# Antibody Fv designs against a bacterial DUF2187 family protein

Target, DUF2187 family protein (residues carry no prefix): EILIRREGTTMPEEQPTPPPPVEVGAIVKINAGEDKGEEAKVIAVYTNSVAVELNKMQKNGTLARTVLSHKEYSKK

Starting Fv (heavy chain H: and light chain L:, each numbered sequentially): VH: EVQLVESGGGLVQPGGSLRLSCAASGFTFSSYGMSWVRQAPGKGLEWVANIKSDGSKTYYLDSLKGRFTISRDNAKNSLYLQMNSLRAEDTAVYYCARDSDYGEGVYDPWGQGTLVTVSS VL: DIQMTQSPSSLSASVGDRVTITCRASQGIKLFLAWYQQKPGKAPKLLLYAISNLASGVPSRFSGSGSGTDFTLTISSLQPEDFATYYCQQDLTIPYTFGQGTKVEIK

The predicted pose of the binder on its target:
């Protein structure tokens, strides 16, 4: 969770976002957060982030889902 | 263009069975996961079941496991819901819904629904 | 299971009014929130996904905001065709759950 501070400065939302190199279905490596070092499957691509499935089975028999900014993962 | 058309609803007594069908057109059916979502009269929406695009996995609302079976035939562009041991609380309009291009579990489009009434 | 609670259950407003509907999840759902519109006798229609993104063909007077557990759908200038019931829905995990709905009536 990133705390954004705005003390008289406006931060452009769309920059400096790296270009997303990934498509839905791609496998990525997580570079930050609790799941750093794990692989995840991209299930949706947004302007500044991706939604992914983690290799963490939940009690309901589905894989856990989370969101990564484009800076928080790299292609495998 | 993209269309989902449900059929097979009707009046049935408790303990009975119905098989719902959903005919899909205007898109590559085999590329999308599909769900059934129901709405009891005057009530909100309730997710029932989901099936992956290739049919490899199915998921159900826990209270419906063992009574309802979701299936698909990708060669016929068709989704099905077999409903057994029906109860009055299963009375609802049943919608066929496609996983959207925006993610699984977000539905776009929906069919117009077929009414199932379970009554003595 | 994740419970979704909408407020208000119904509202009446005039054409041109700004309308706000809230949705609260019983636990954090990250970006996994969608909004649907349903007109009487019709199927639901997707309005917004991932909190704030408009689905294709949805007018820009619809917007979404929020984070964590608290989310808002706003209609900036209500039009006669916006008379409908609105549902929020979490798509983080099964069972995918919907709010109870908010009926918008136009006076």

The effect of each mutation was inferred by structure prediction, so all structures and outcomes here were computed rather than measured.

Design 1. The L:A50W + L:D91E variant was predicted to bind less strongly than the parent sequence, at this point the starting Fv. L:Ala50 had rested against target Tyr46, and the backbone of L:Asp91 had hydrogen-bonded to target Arg65. Tryptophan may have been too bulky beside Tyr46, but the variant could not be placed reliably and the two effects were not separated. The parent was kept.

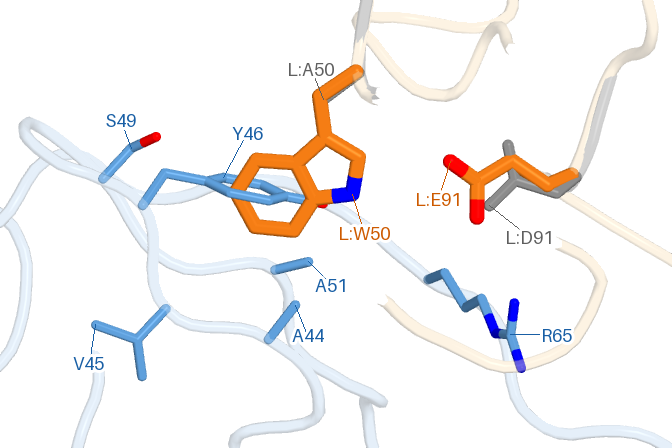
L:A50W + L:D91E laid onto the parent's pose near target Tyr46 and Arg65, with old side chains gray, new ones orange and target residues blue. Dashes in these pictures mark polar contacts in a single prediction; the description keeps to bonds found in a majority of the models.

Design 2. With L:Y96D, the Fv was expected to bind about as avidly as the parent sequence. L:Tyr96 had only grazed target Arg65. Aspartate could in principle pair with that arginine, but the model gave no dependable pose to show it. The mutation was not kept.

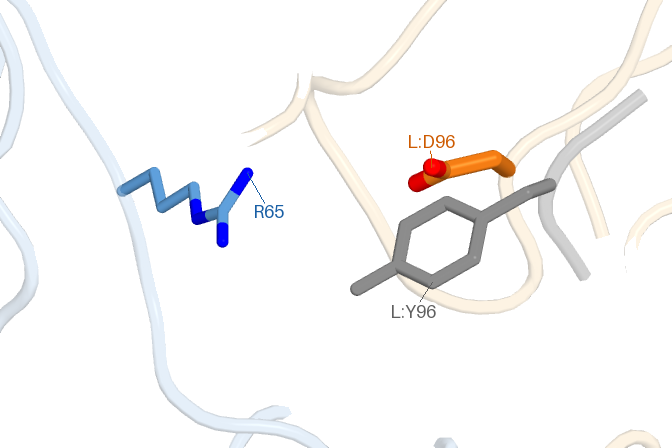
L:Y96D beside target Arg65.

Design 3. For H:Y59A + L:F32I + L:Y96D, predicted binding deteriorated, and the parent stayed. H:Tyr59 had leaned on target Thr62, while L:Phe32 had covered target Ala51, Arg65, Thr66 and Val67. Since L:Y96D alone had changed little, shrinking one or both of these rings was the likelier cause, although the new contacts were unresolved.

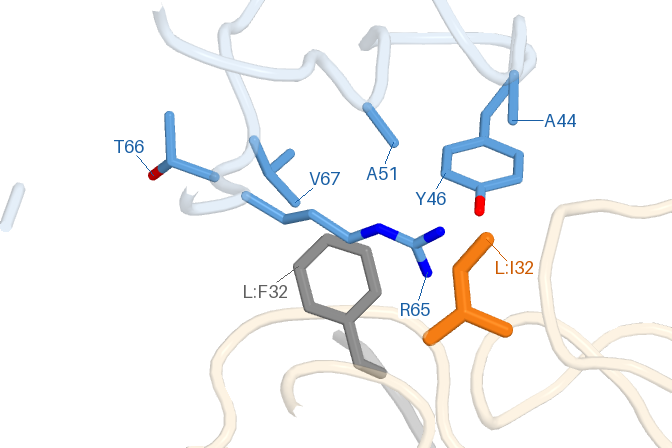
L:F32I laid onto the parent's pose near target Ala51, Arg65, Thr66 and Val67.

Design 4. Following H:Y102F + L:A50I + L:I94H, the Fv bound more weakly in the model. H:Tyr102 had brushed target Ala44 and Tyr46, and L:Ala50 had sat against Tyr46. L:Ile94 had contacted target Asn60 and Thr62, with a hydrogen bond from its backbone to Asn60. Crowding at L:50 or a poorer fit of the polar histidine was plausible, but the pose was uncertain. Nothing was carried forward.

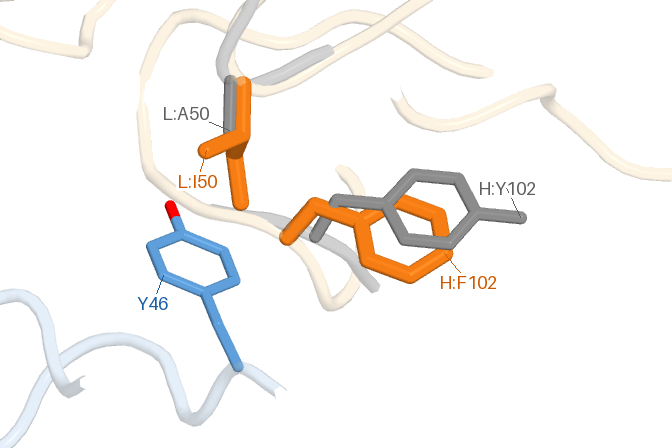
H:Y102F + L:A50I laid onto the parent's pose near target Tyr46.

Design 5. The H:E104D + L:Y96W variant was computed to bind less strongly than the parent sequence and was dropped. H:Glu104 had made a salt bridge and a main-chain hydrogen bond to target Arg65, while lying near the like-charged target Glu53. The shorter aspartate may have fallen short of Arg65, or tryptophan may have crowded the arginine that L:Tyr96 had only skimmed. No trustworthy pose distinguished these explanations.

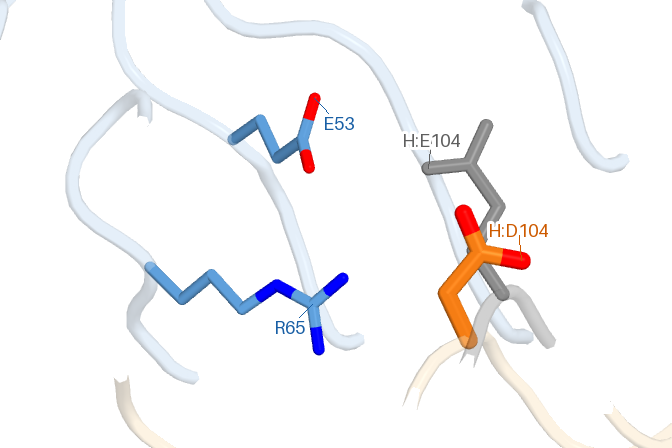
H:E104D near target Glu53 and Arg65.

Design 6. With H:Y102L, the Fv was expected to bind about as avidly as the parent sequence. H:Tyr102 had made only marginal contact with target Ala44 and Tyr46, which suggested that its ring contributed little. The position of the leucine remained uncertain, and tyrosine was retained.

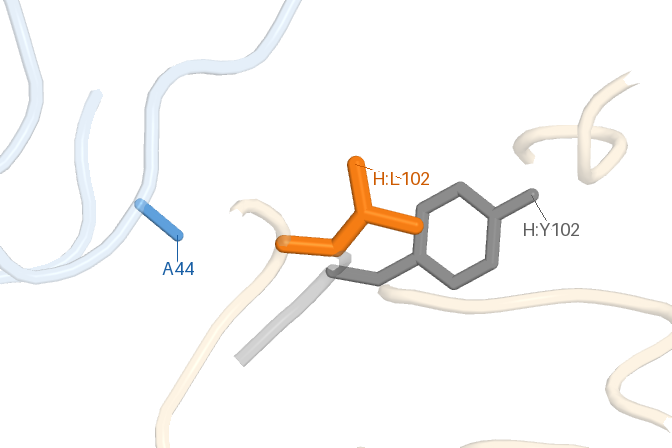
H:Y102L beside target Ala44.

Design 7. For H:Y59I + H:Y102W + L:L31F, predicted binding declined. H:Tyr59 had lain against target Thr62, H:Tyr102 at the fringe of target Ala44 and Tyr46, and L:Leu31 against target Val67. Larger rings at H:102 and L:31 may have disturbed the fit against the target's strands, but without a firm pose no single mutation could be blamed. The parent was unchanged.

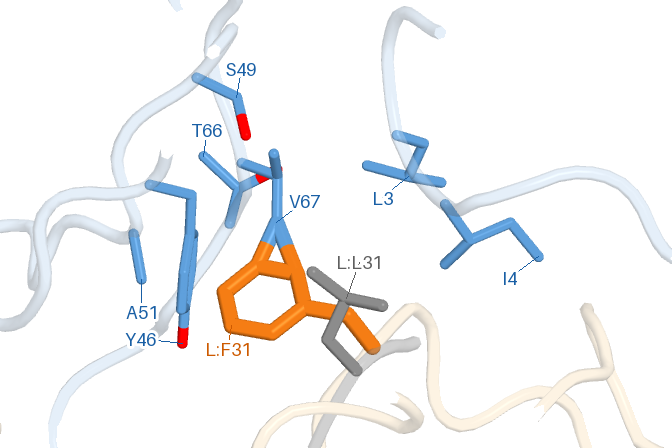
L:L31F near target Tyr46, Ser49, Ala51 and Val67.

Design 8. Following H:Y102W + L:A50V + L:D91E, modelled binding was weaker, and the parent stayed. The first two mutations added bulk around target Tyr46, and the third lengthened the residue whose backbone had bonded to target Arg65. The new contacts could not be established. Every enlargement of L:Ala50 had accompanied a loss, hinting at limited room, though always alongside other mutations.

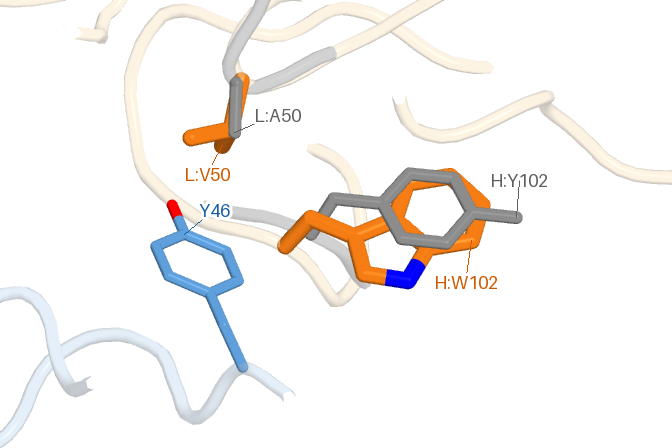
L:A50V + H:Y102W laid onto the parent's pose near target Tyr46.

Design 9. The L:F32W + L:D91G + L:L92K variant was predicted to bind less strongly than the parent sequence and was set aside. All three original residues had contacted target Arg65. Lysine could have repelled the arginine that leucine had nestled against, glycine could have loosened the loop, and tryptophan could have overfilled the phenylalanine's site. The pose was too uncertain to choose among these.

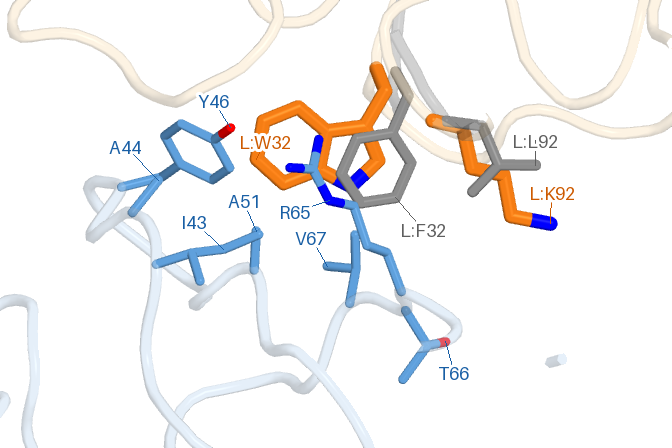
L:F32W + L:L92K laid onto the parent's pose near target Ala51, Arg65, Thr66 and Val67.

Design 10. With L:L31I + L:Y49W + L:D91S, the Fv was expected to bind less avidly than the parent sequence. L:Leu31 had met target Val67, the framework residue L:Tyr49 had met target Tyr46, and L:Asp91 had bonded to target Arg65 through its backbone. Altered side-chain shapes may have spoiled the hydrophobic fit, but no reliable complex emerged. None of the mutations was kept.

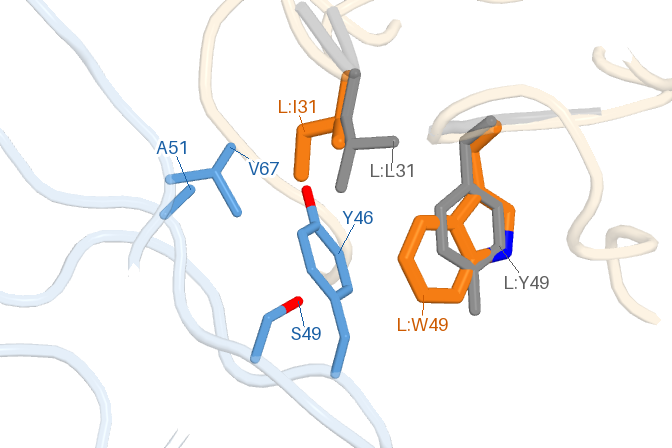
L:L31I + L:Y49W laid onto the parent's pose near target Tyr46 and Val67.

Design 11. For H:Y59L, predicted binding held roughly steady. Leucine lay against target Thr62 as tyrosine had, and H:Lys57 gained a hydrogen bond to the backbone of target Gly61. This contact apparently did not require an aromatic ring, but the exchange offered no clear advantage and the parent stayed.

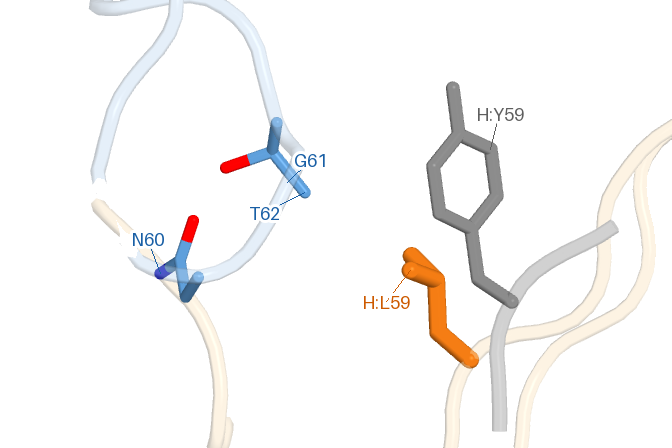
H:Y59L near target Asn60, Gly61 and Thr62.

Design 12. Following H:E104D + H:G105D + L:Y96F, the Fv was predicted to bind more strongly, and this became the parent sequence. H:Asp105 formed a salt bridge with target Arg65, where glycine had made no stable contact. H:Asp104 gave up the glutamate's bonds to Arg65 and settled against target Ile43 with a backbone-to-backbone hydrogen bond, still near target Glu53. L:Phe96 only grazed Arg65, as tyrosine had. Elsewhere, L:Leu31 gained contact with target Tyr46, and H:Lys52 came near the like-charged Arg65.

H:E104D had also been in design 5, where no neighboring acid could take over the salt bridge. Dividing Ile43 and Arg65 between two CDR-H3 residues may explain the difference, although L:96 differed too and no mutation was isolated.

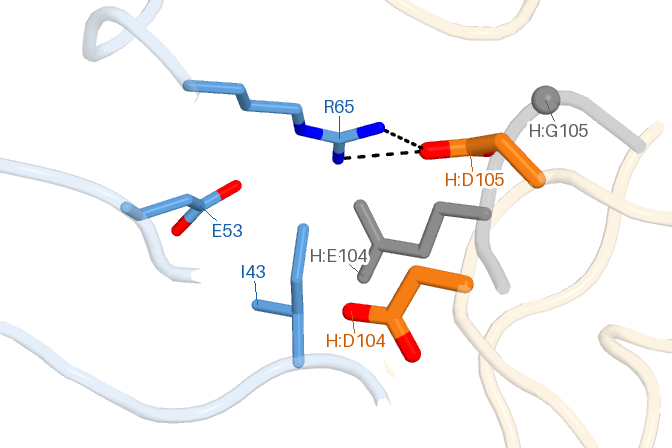
H:E104D + H:G105D near target Ile43, Glu53 and Arg65.

Design 13. The L:F32I + L:F96Y variant was computed to bind far less strongly than the new parent sequence, which was retained. L:F96Y restored the starting residue at a marginal contact with target Arg65, whereas L:F32I removed the ring spanning target Ala51, Arg65, Thr66 and Val67. As in design 3, losing that broad, flat surface was a likely cause, but the pose was unresolved and the mutation was never tested alone.

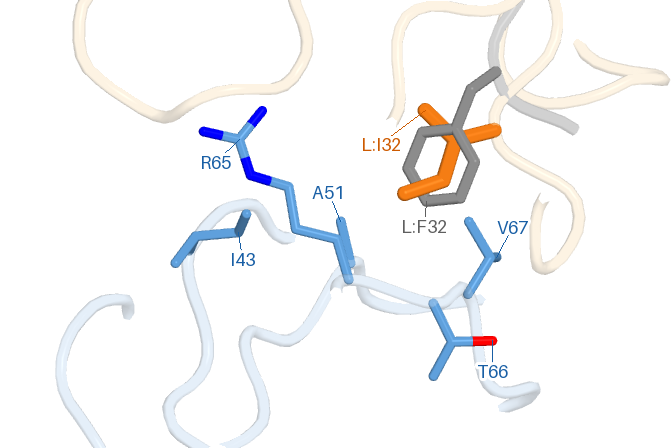
L:F32I near target Ala51, Arg65, Thr66 and Val67.

Design 14. With L:D91I, the Fv was expected to bind far more avidly, and it became the parent sequence. Both aspartate and isoleucine hydrogen-bonded to target Arg65 through their backbone, so the contacts did not explain the gain. The aspartate had formed no salt bridge with Arg65, and a branched hydrophobic side chain may have supported this part of CDR-L3 better than a charged one.

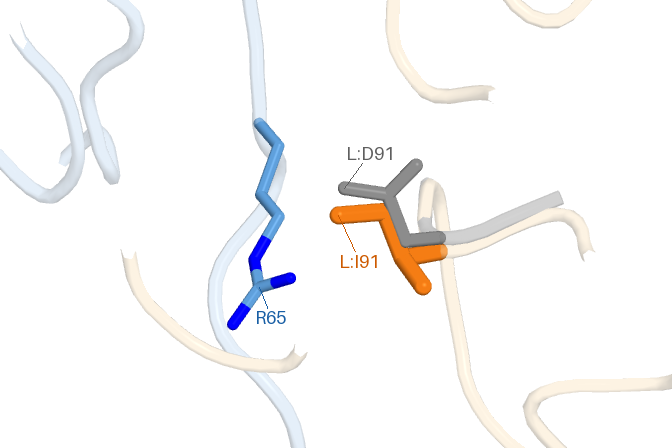
L:D91I beside target Arg65.

Design 15. For H:D104Q + L:N53E, predicted binding improved, and both mutations entered the parent sequence. L:Asn53 had lacked a lasting target contact, whereas the longer L:Glu53 hydrogen-bonded to both the side chain and backbone of target Thr47. H:Gln104 kept the aspartate's contact and backbone hydrogen bond with target Ile43, showing that these needed no charge. The new Thr47 bonds offered a plausible explanation, though the mutations were not tested separately.

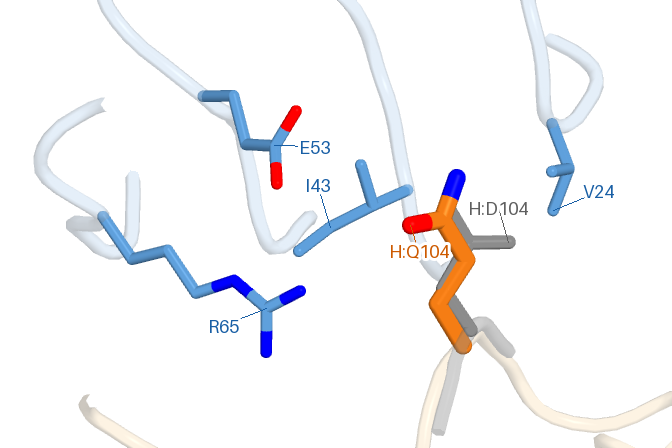
H:D104Q near target Ile43, Glu53 and Arg65.

Design 16. Following L:I91Q, the Fv bound far more weakly in the model, and isoleucine was retained. The backbone hydrogen bond to target Arg65 persisted, so the contacts again gave no explanation. Glutamine is neutral but polar, which suggested that isoleucine's advantage came from its hydrophobicity or shape rather than simply from lacking a charge.

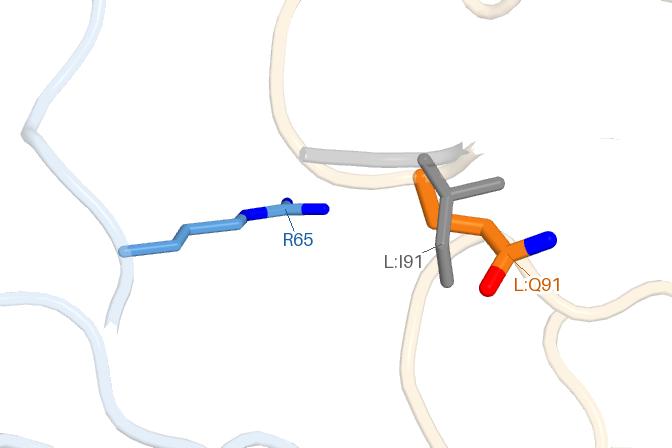
L:I91Q beside target Arg65.

Design 15 was the best overall, with a confidently modelled interface and far stronger predicted binding than the starting Fv. It differed from the start by H:E104Q + H:G105D + L:N53E + L:D91I + L:Y96F.

Final sequence: VH: EVQLVESGGGLVQPGGSLRLSCAASGFTFSSYGMSWVRQAPGKGLEWVANIKSDGSKTYYLDSLKGRFTISRDNAKNSLYLQMNSLRAEDTAVYYCARDSDYGQDVYDPWGQGTLVTVSS VL: DIQMTQSPSSLSASVGDRVTITCRASQGIKLFLAWYQQKPGKAPKLLLYAISELASGVPSRFSGSGSGTDFTLTISSLQPEDFATYYCQQILTIPFTFGQGTKVEIK

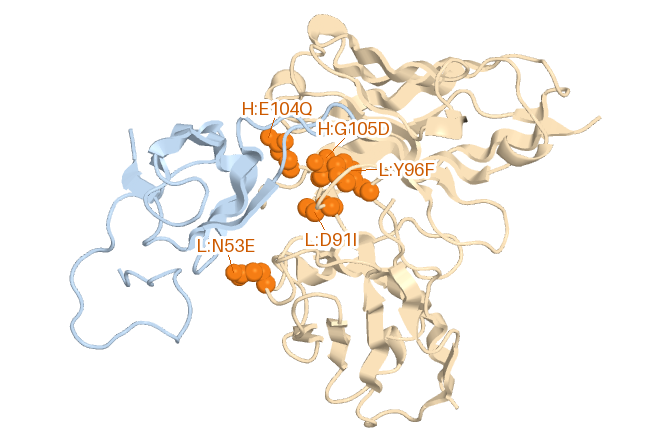
The final complex, with the target pale blue, the Fv pale orange and side chains that differ from the start shown as orange spheres.

The predictions favored a binder that surrounded target Arg65, with an acid at H:105 for the salt bridge, L:Phe32 and L:Leu92 against it, and a hydrogen bond from the backbone of L:91. Isoleucine at L:91 was the best-supported choice, far ahead of aspartate or glutamine in single-mutation comparisons.

On the target's strands, the predictions favored the L:Phe32 ring over Ala51, Thr66 and Val67, L:Leu31 against Tyr46 and Val67, and L:Tyr49 with a small L:Ala50 against Tyr46. H:104 engaged target Ile43 and could be neutral once H:105 supplied the acid. Hydrogen bonds completed the site, from L:Glu53 to target Thr47, L:Lys30 to Thr66, L:Thr93 to Gln58 and Asn60, and the L:Ile94 backbone to Asn60. H:59 and H:102 each tolerated leucine, and L:96 aspartate, without gain.

The clearest thing to avoid was a polar or acidic side chain at L:91. Replacing L:Phe32, adding bulk around target Tyr46 and placing lysine at L:92 also appeared unfavorable, though only in designs with several mutations and uncertain poses.